Interviewer: The target is an acylphosphatase from Gammaproteobacteria, and its site mixes charged side chains, nonpolar patches and loops of polar backbone. How does a minibinder cover such a surface without leaving buried polar groups unpaired?

The target sequence: MAAIIKKAIVKGRVQGVFYRASTREKALSLELCGYAKNLSDGSVEVLAQGEGDKVEELMQWLWTGSPASDVSAVTLLETVEEPGFTSFTTA

The starting binder, 63 residues long: SAEEVAELGMTLEEWARVVNEIDSKAVSLSKEEMRRVFRRVGLSDEVFAKYWERYQEAVKAKQ

Predicted structure:
């Protein structure tokens, strides 16, 4: 089936706690592409592309995050068309 | 939060530098590697000790 793309904004204590690195590790284990990016307001933007069930699994996992994180909100955004990704990166 | 950063004894600019160093690394760093990050930013060992205590508390609270 065709890959899907979802984008979320994660809020809480999610910077300075290895959130992006943990998200990348999880995404790679689910064979997903995309990115996790720290935003200037303290949130993390996560985009995941891949198999629908695996993308949904990552989106649910975002509530868990890294060991020291404390997620207060995960807000799914309506995604625009984006180029295909070949890896999962942090920024 | 700005309040939490001030309680640890650093400015928001210093915290942003720490975040950039920490969050760009592997899934975790050793305590000593994290202390080196704080020293590289110019933060005292006392500031690091407060951060580390809060970090450990956050990990414990989540389990």
């Amino acid at each position: 089936m065709a890959a899907i793309i979802k984008k979320a904004i994660v809020k809480g204590r999610v910077q300075g706690v290895f959130y992006r690195a943990s998200t990348r590790e999880k995404a790679l284990s689910l064979e997903l592409c995309g990115y996790a990016k720290n935003l200037s307001d303290g949130s993390v933007e996560v985009l995941a592309q891949g198999e629908g069930d695996k993308v949904e699994e990552l989106m649910q996992w975002l509530w868990t995050g890294s060991p020291a994180s404390d997620v207060s909100a995960v807000t799914l955004l309506e995604t625009v068309e984006e180029p295909g990704f070949t890896s999962f990166t942090t920024a | 939060s700005a309040e939490e950063v001030a309680e640890l004894g650093m400015t928001l600019e210093e915290w942003a530098r720490v975040v950039n160093e920490i969050d760009s690394k592997a899934v975790s760093l050793s305590k000593e590697e994290m202390r080196r990050v704080f020293r590289r930013v110019g933060l005292s060992d006392e500031v690091f000790a407060k951060y580390w205590e809060r970090y450990q508390e956050a990990v414990k609270a989540k389990q």

Designer: Each replacement offers a clue, though all the structures and outcomes here are computational predictions about the interface, not measurements.

Interviewer: What do N20D and I22L do in the binder's second helix?

Designer: Computed binding goes up, and this becomes the running best. The start has no dependable placement, but now Leu22 rests against target Phe18 and Asp20 grazes target Arg20. Nonpolar fit or charge attraction could be responsible.

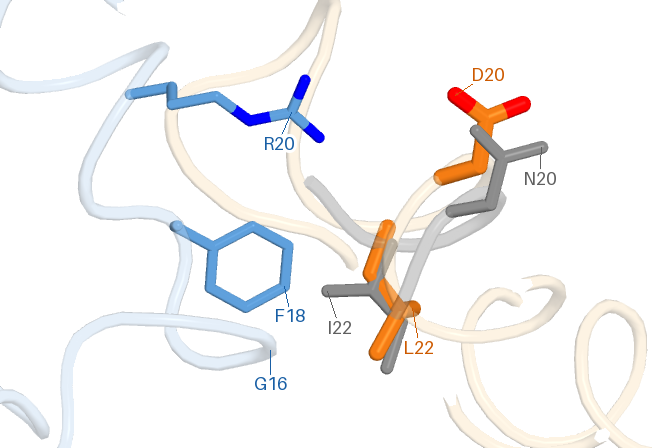
I22L and N20D, with old side chains gray, new ones orange, and target Gly16, Phe18 and Arg20 blue. In every panel, a dashed line is a polar contact in that particular model; the text goes by what most predictions agree on, which may be fewer bonds.

Interviewer: And V19T, M34I and V59L, in helices two, three and four?

Designer: The predicted effect is positive, and all three carry forward. Thr19 keeps valine's contact with target Gln15 and adds a backbone hydrogen bond to target Arg20. Ile34, like methionine, meets target Phe18. The longer Leu59 reaches target Pro67 as well as Ala68. No single replacement can claim the gain.

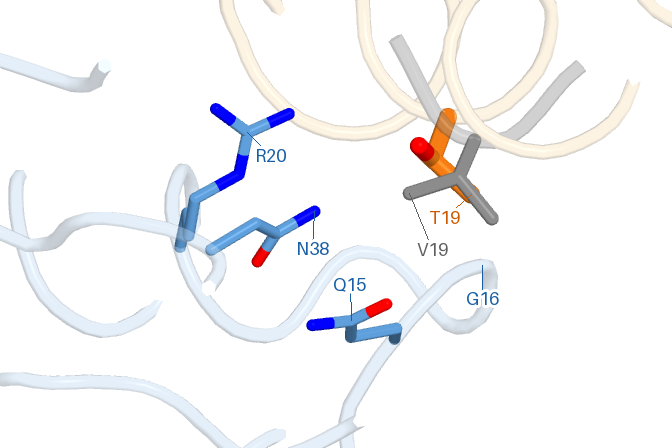
V19T beside target Gln15, Gly16, Arg20 and Asn38.

Interviewer: What about W15M with L22F, both in helix two?

Designer: That design is a poorer predicted binder. Phe22 keeps target Phe18 and reaches Gly16, but Met15 loses tryptophan's contact with that glycine and finds no steady partner. Binder Thr19 and Asp23 also lose some packing. A flexible methionine may be a poor substitute for a broad ring.

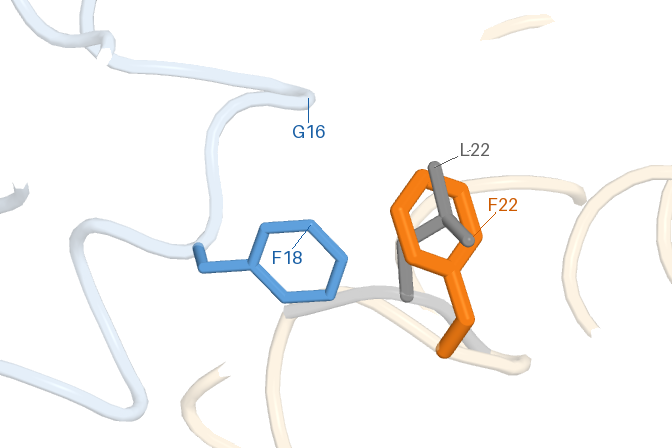
L22F beside target Gly16 and Phe18.

Interviewer: How do D23N and L59Q fare?

Designer: Computed binding goes down sharply, leaving no reliable complex. In helix two, Asp23 hydrogen-bonds to the backbone of target Gly16, Val17 and Phe18, and a neutral amide may suit that loop less than a carboxylate does. Gln59 also makes a nonpolar contact position polar.

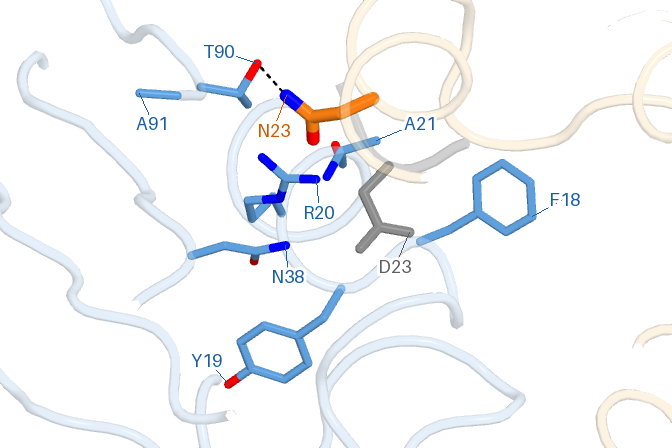
D23N near target Phe18, Tyr19, Arg20 and Ala21.

Interviewer: Take T19N, L29Y and Y55I.

Designer: They are predicted to destabilize the complex greatly. In the running best, Thr19 meets target Gln15, loop residue Leu29 meets target Phe18, and Tyr55 in helix four spans target Val17, Phe18 and Ala68. The cover over that phenylalanine may be disrupted, but the new placement is too uncertain to tell.

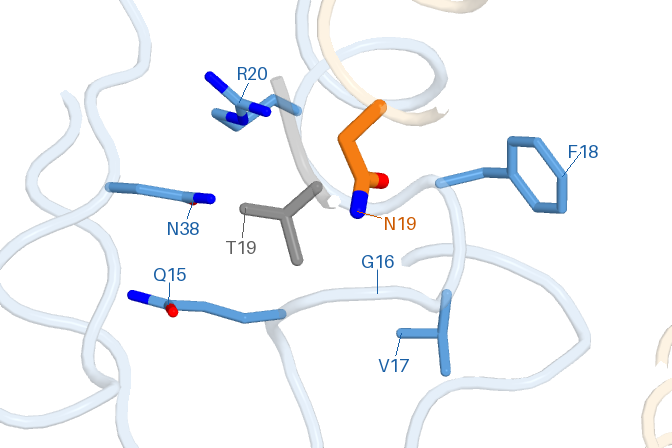
T19N near target Gln15, Arg20 and Asn38.

Interviewer: What happens with D23E, S24N and K25R?

Designer: Computed binding holds about level, so the running best stays. Glu23 keeps aspartate's hydrogen bonds to the target loop and forms a salt bridge with target Arg20, suggesting that either acid can serve. Asn24 adds a hydrogen bond to target Thr90, while Arg25 loses lysine's faint touch on target Ala21.

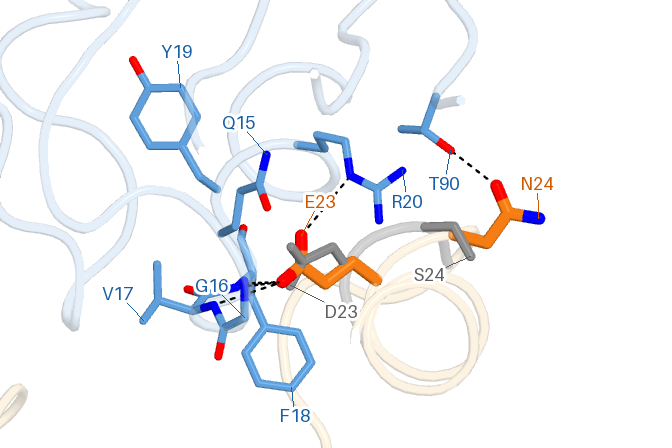
D23E and S24N with target Gly16, Phe18, Arg20 and Thr90.

Interviewer: And K62R alone, in helix four?

Designer: The predicted effect is neutral, and lysine stays. Both side chains hydrogen-bond to the backbone of target Thr64, Ser66 and Ser69 and lie against Pro67. Either long, positive donor seems to suit this loop.

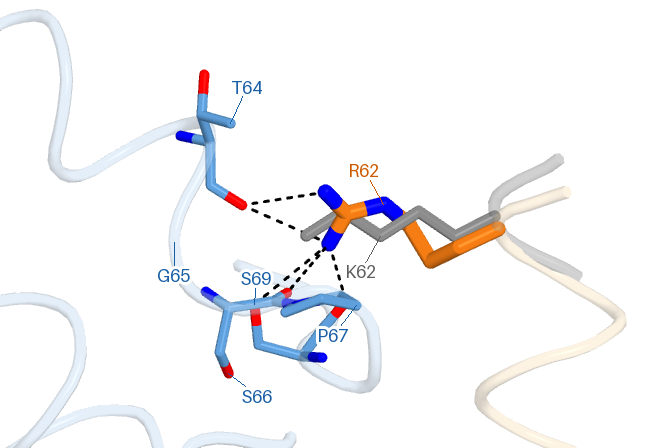
K62R beside target Thr64, Ser66, Pro67 and Ser69.

Interviewer: What do S24A and V27P do, around the end of helix two?

Designer: They are predicted to diminish binding. Ala24 loses serine's backbone hydrogen bond to target Thr90. In the binder loop, Pro27 trades valine's contacts with target Ala21 and Glu25 for Phe18, while binder Tyr55 slips off target Val17. Here the trade apparently costs more than it returns.

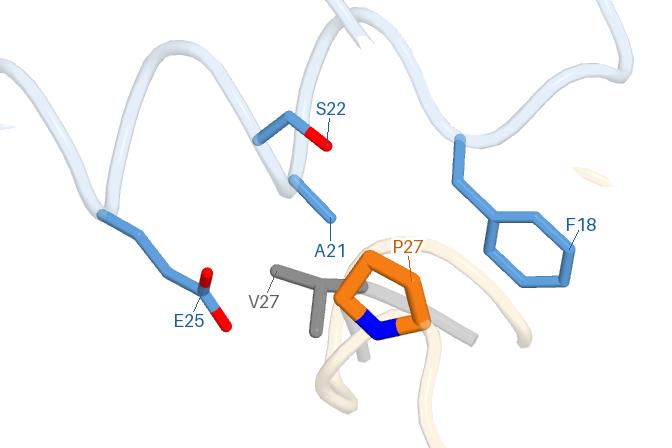
V27P with target Phe18, Ala21, Ser22 and Glu25.

Interviewer: Consider D23L, K25W and L59Y.

Designer: The predicted effect is strongly negative, with no trustworthy arrangement of the partners. Leucine cannot make the side-chain hydrogen bonds of Asp23. The aromatic rings also add bulk where Lys25 only skims target Ala21 and Leu59 already fits against target Pro67 and Ala68. Any of these could contribute.

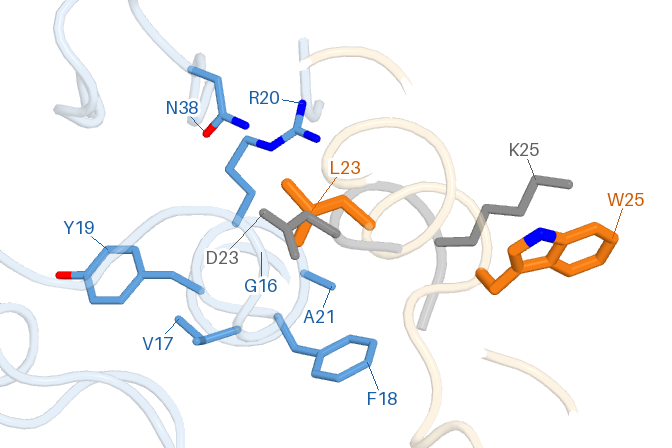
D23L and K25W laid onto the earlier design's pose, near target Gly16, Phe18, Arg20 and Ala21.

Interviewer: How about D23Q with A26I?

Designer: Computed binding goes far down, and the binder has no settled position. Glutamine has glutamate's length without its charge, which again hints that the acid matters. But Ile26 also enlarges a loop residue that just brushes target Phe18 and Ala21, so the causes are entangled.

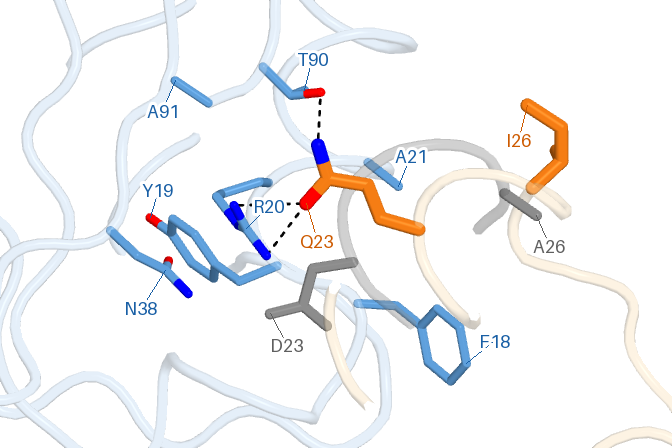
D23Q and A26I near target Phe18, Arg20 and Ala21.

Interviewer: And D23W, I34L and K62M?

Designer: This is a much poorer predicted binder, whose contacts cannot be read reliably. Trp23 and Met62 remove the charged groups that hold separate target loops, and Leu34 reshapes a side chain facing target Phe18. Losing both polar anchors is a plausible cause.

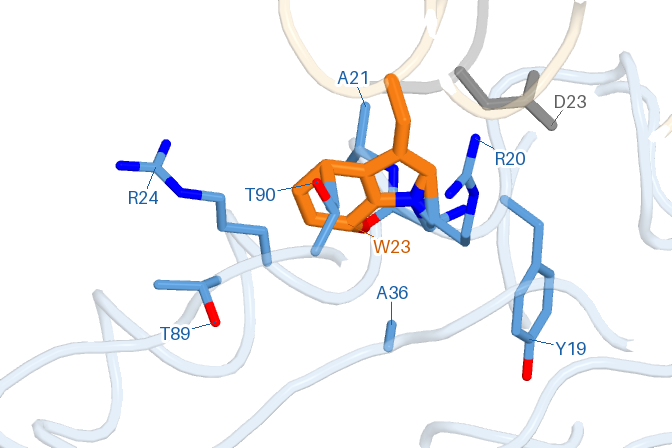
D23W near target Arg20, Ala21, Arg24 and Thr90.

Interviewer: What does A26G do by itself?

Designer: It is predicted to boost binding greatly, giving a new running best. Glycine, like alanine, hardly touches target Phe18 and Ala21, so the changes lie elsewhere. Binder Asp23 leaves target Gly16 and gains a salt bridge with Arg20 and a hydrogen bond to the Ala21 backbone. Binder Trp15 gains a hydrogen bond to target Gln15, although Thr19 loses its packing there. Glycine's small size or backbone freedom may let the neighboring helix settle differently.

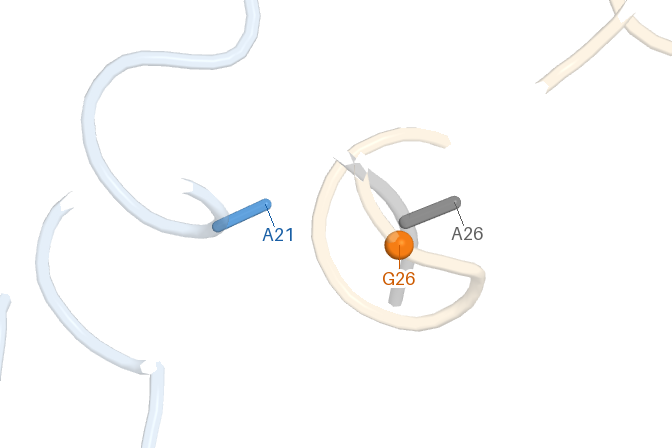
A26G beside target Ala21.

Interviewer: From there, what about G26V and I34Y?

Designer: The pair is predicted to destabilize the complex severely, and no clear docking remains. Branched valine may restrict the loop, while tyrosine may crowd target Phe18 where Ile34 fits.

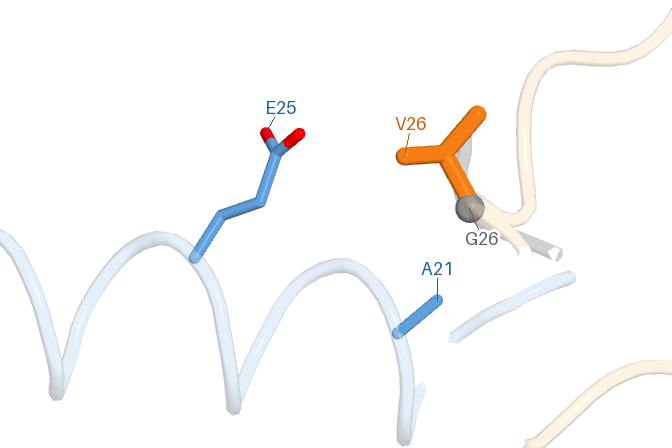
G26V laid onto the earlier design's pose, with target Ala21 and Glu25.

Interviewer: And A58L, in helix four?

Designer: Computed binding goes down. Alanine contacts target Arg13 and Ala68, whereas leucine keeps only Arg13. That arginine gains a salt bridge with binder Glu4 but also sits near the like charge of binder Arg54. Binder Trp15 and Tyr51 lose their hydrogen bonds to target Gln15 and Gly16, respectively, so the extra bulk probably shifts this edge of the interface.

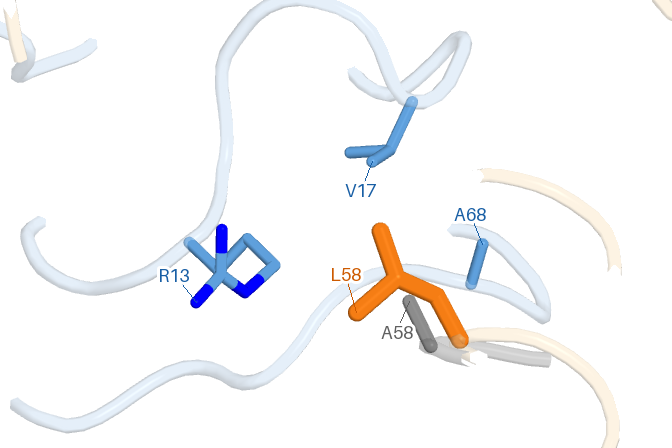
A58L beside target Arg13, Val17 and Ala68.

Interviewer: What comes of Y55D with A58R?

Designer: A large negative predicted effect, with the binding geometry unresolved. Asp55 removes the ring covering target Val17, Phe18 and Ala68, and Arg58 would bring positive charge near target Arg13. Either could be costly.

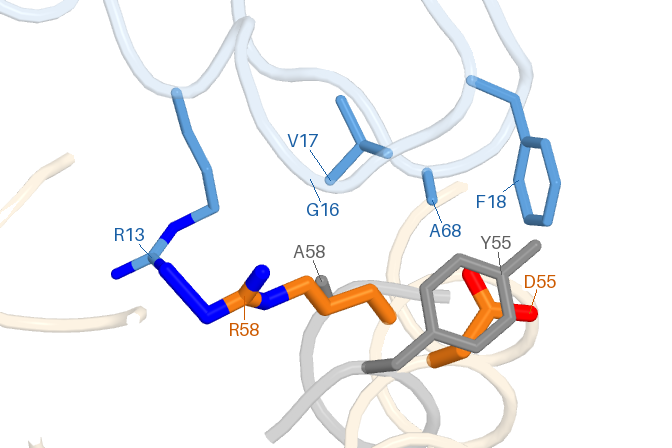
Y55D and A58R with target Arg13, Val17, Phe18 and Ala68.

Interviewer: How does G26L fare alone?

Designer: It is predicted to diminish binding greatly. Leucine still only skims target Phe18 and Ala21, but binder Asp23 loses its packing on Ala21 and changes its hydrogen bonding there, and binder Val27 loses target Ser22. Since glycine also beats alanine, a side chain here seems to disturb its neighbors while adding little.

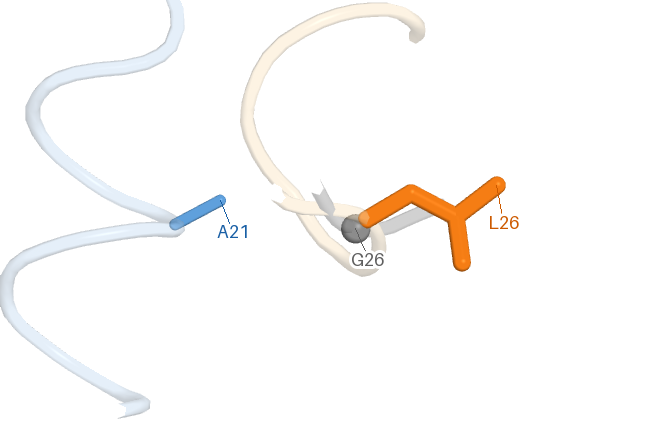
G26L beside target Ala21.

Interviewer: And D23I with Y51T?

Designer: Computed binding goes down steeply, without a credible bound arrangement. Isoleucine cannot reproduce the salt bridge from Asp23 to target Arg20. In helix four, threonine is probably too short to reach the target Gly16 backbone as Tyr51 does.

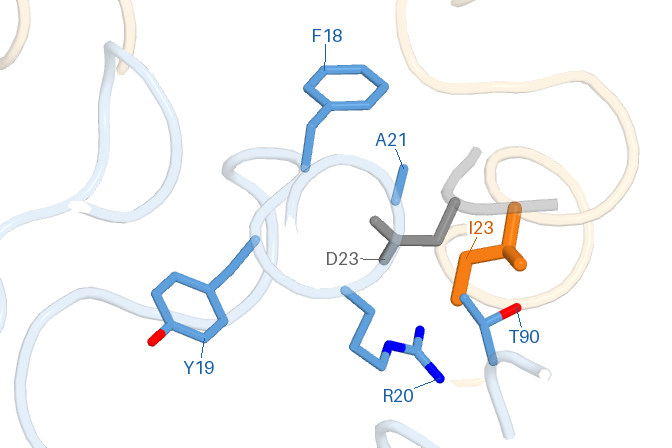
D23I laid onto the earlier design's pose, near target Phe18, Arg20 and Ala21.

Interviewer: What do S24A and V27P do on the current running best?

Designer: This time they are predicted to stabilize the complex, and both are kept. Ala24 exchanges a faint contact with target Thr90 for one with target Arg24. Pro27 meets target Phe18 in place of Ala21, Ser22 and Glu25, and binder Asp23 gains a backbone hydrogen bond to target Arg24. The background differs from the earlier attempt only by Gly26, which may help the loop accommodate a rigid proline. Serine also has no hydrogen bond to target Thr90 left to lose.

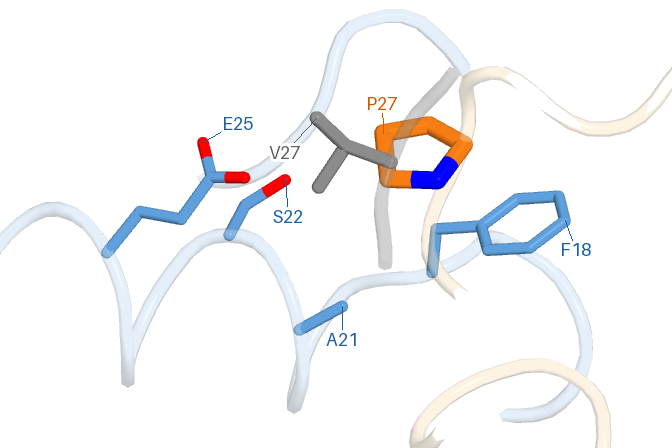
V27P near target Phe18, Ala21, Ser22 and Glu25.

Interviewer: Which design comes out best overall?

Designer: That one, a far better predicted binder than the start. It carries V19T, N20D, I22L, S24A, A26G, V27P, M34I and V59L.

Its sequence: SAEEVAELGMTLEEWARVTDELDAKGPSLSKEEIRRVFRRVGLSDEVFAKYWERYQEALKAKQ

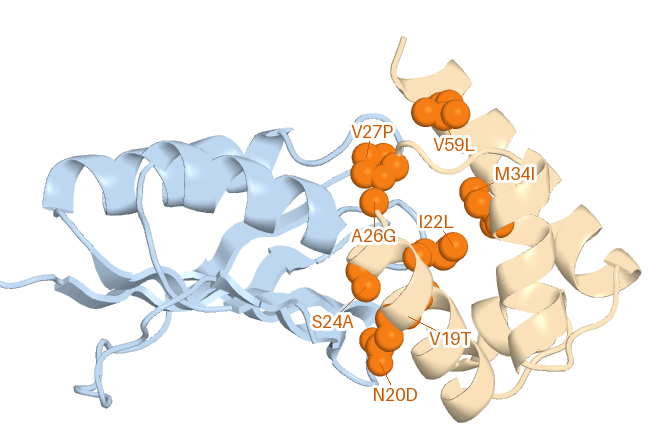
The whole final complex, with the target pale blue, the binder pale orange, and side chains that differ from the start as orange spheres.

Interviewer: So what does this target want from a binder?

Designer: The predictions favor nonpolar cover for target Phe18, supplied by binder Leu22, Pro27, Ile34 and Tyr55. Beside it they favor acids, with binder Asp20 and Asp23 pairing with target Arg20. Hydrogen bonds surround this core, from binder Trp15 to target Gln15, Thr19 to target Arg20 and Asn38, and Tyr51 to the target Gly16 backbone. Along the target loop around Pro67 and Ala68, they favor a small Ala58, a nonpolar Leu59, and lysine or arginine at binder position 62.

They disfavor bulk at binder positions 26 and 58, and favor the Ala24 and Pro27 pair only alongside Gly26. Removing the acid at 23 or the rings at 15, 51 and 55 also looks best avoided, though that evidence comes entirely from designs with several replacements at once.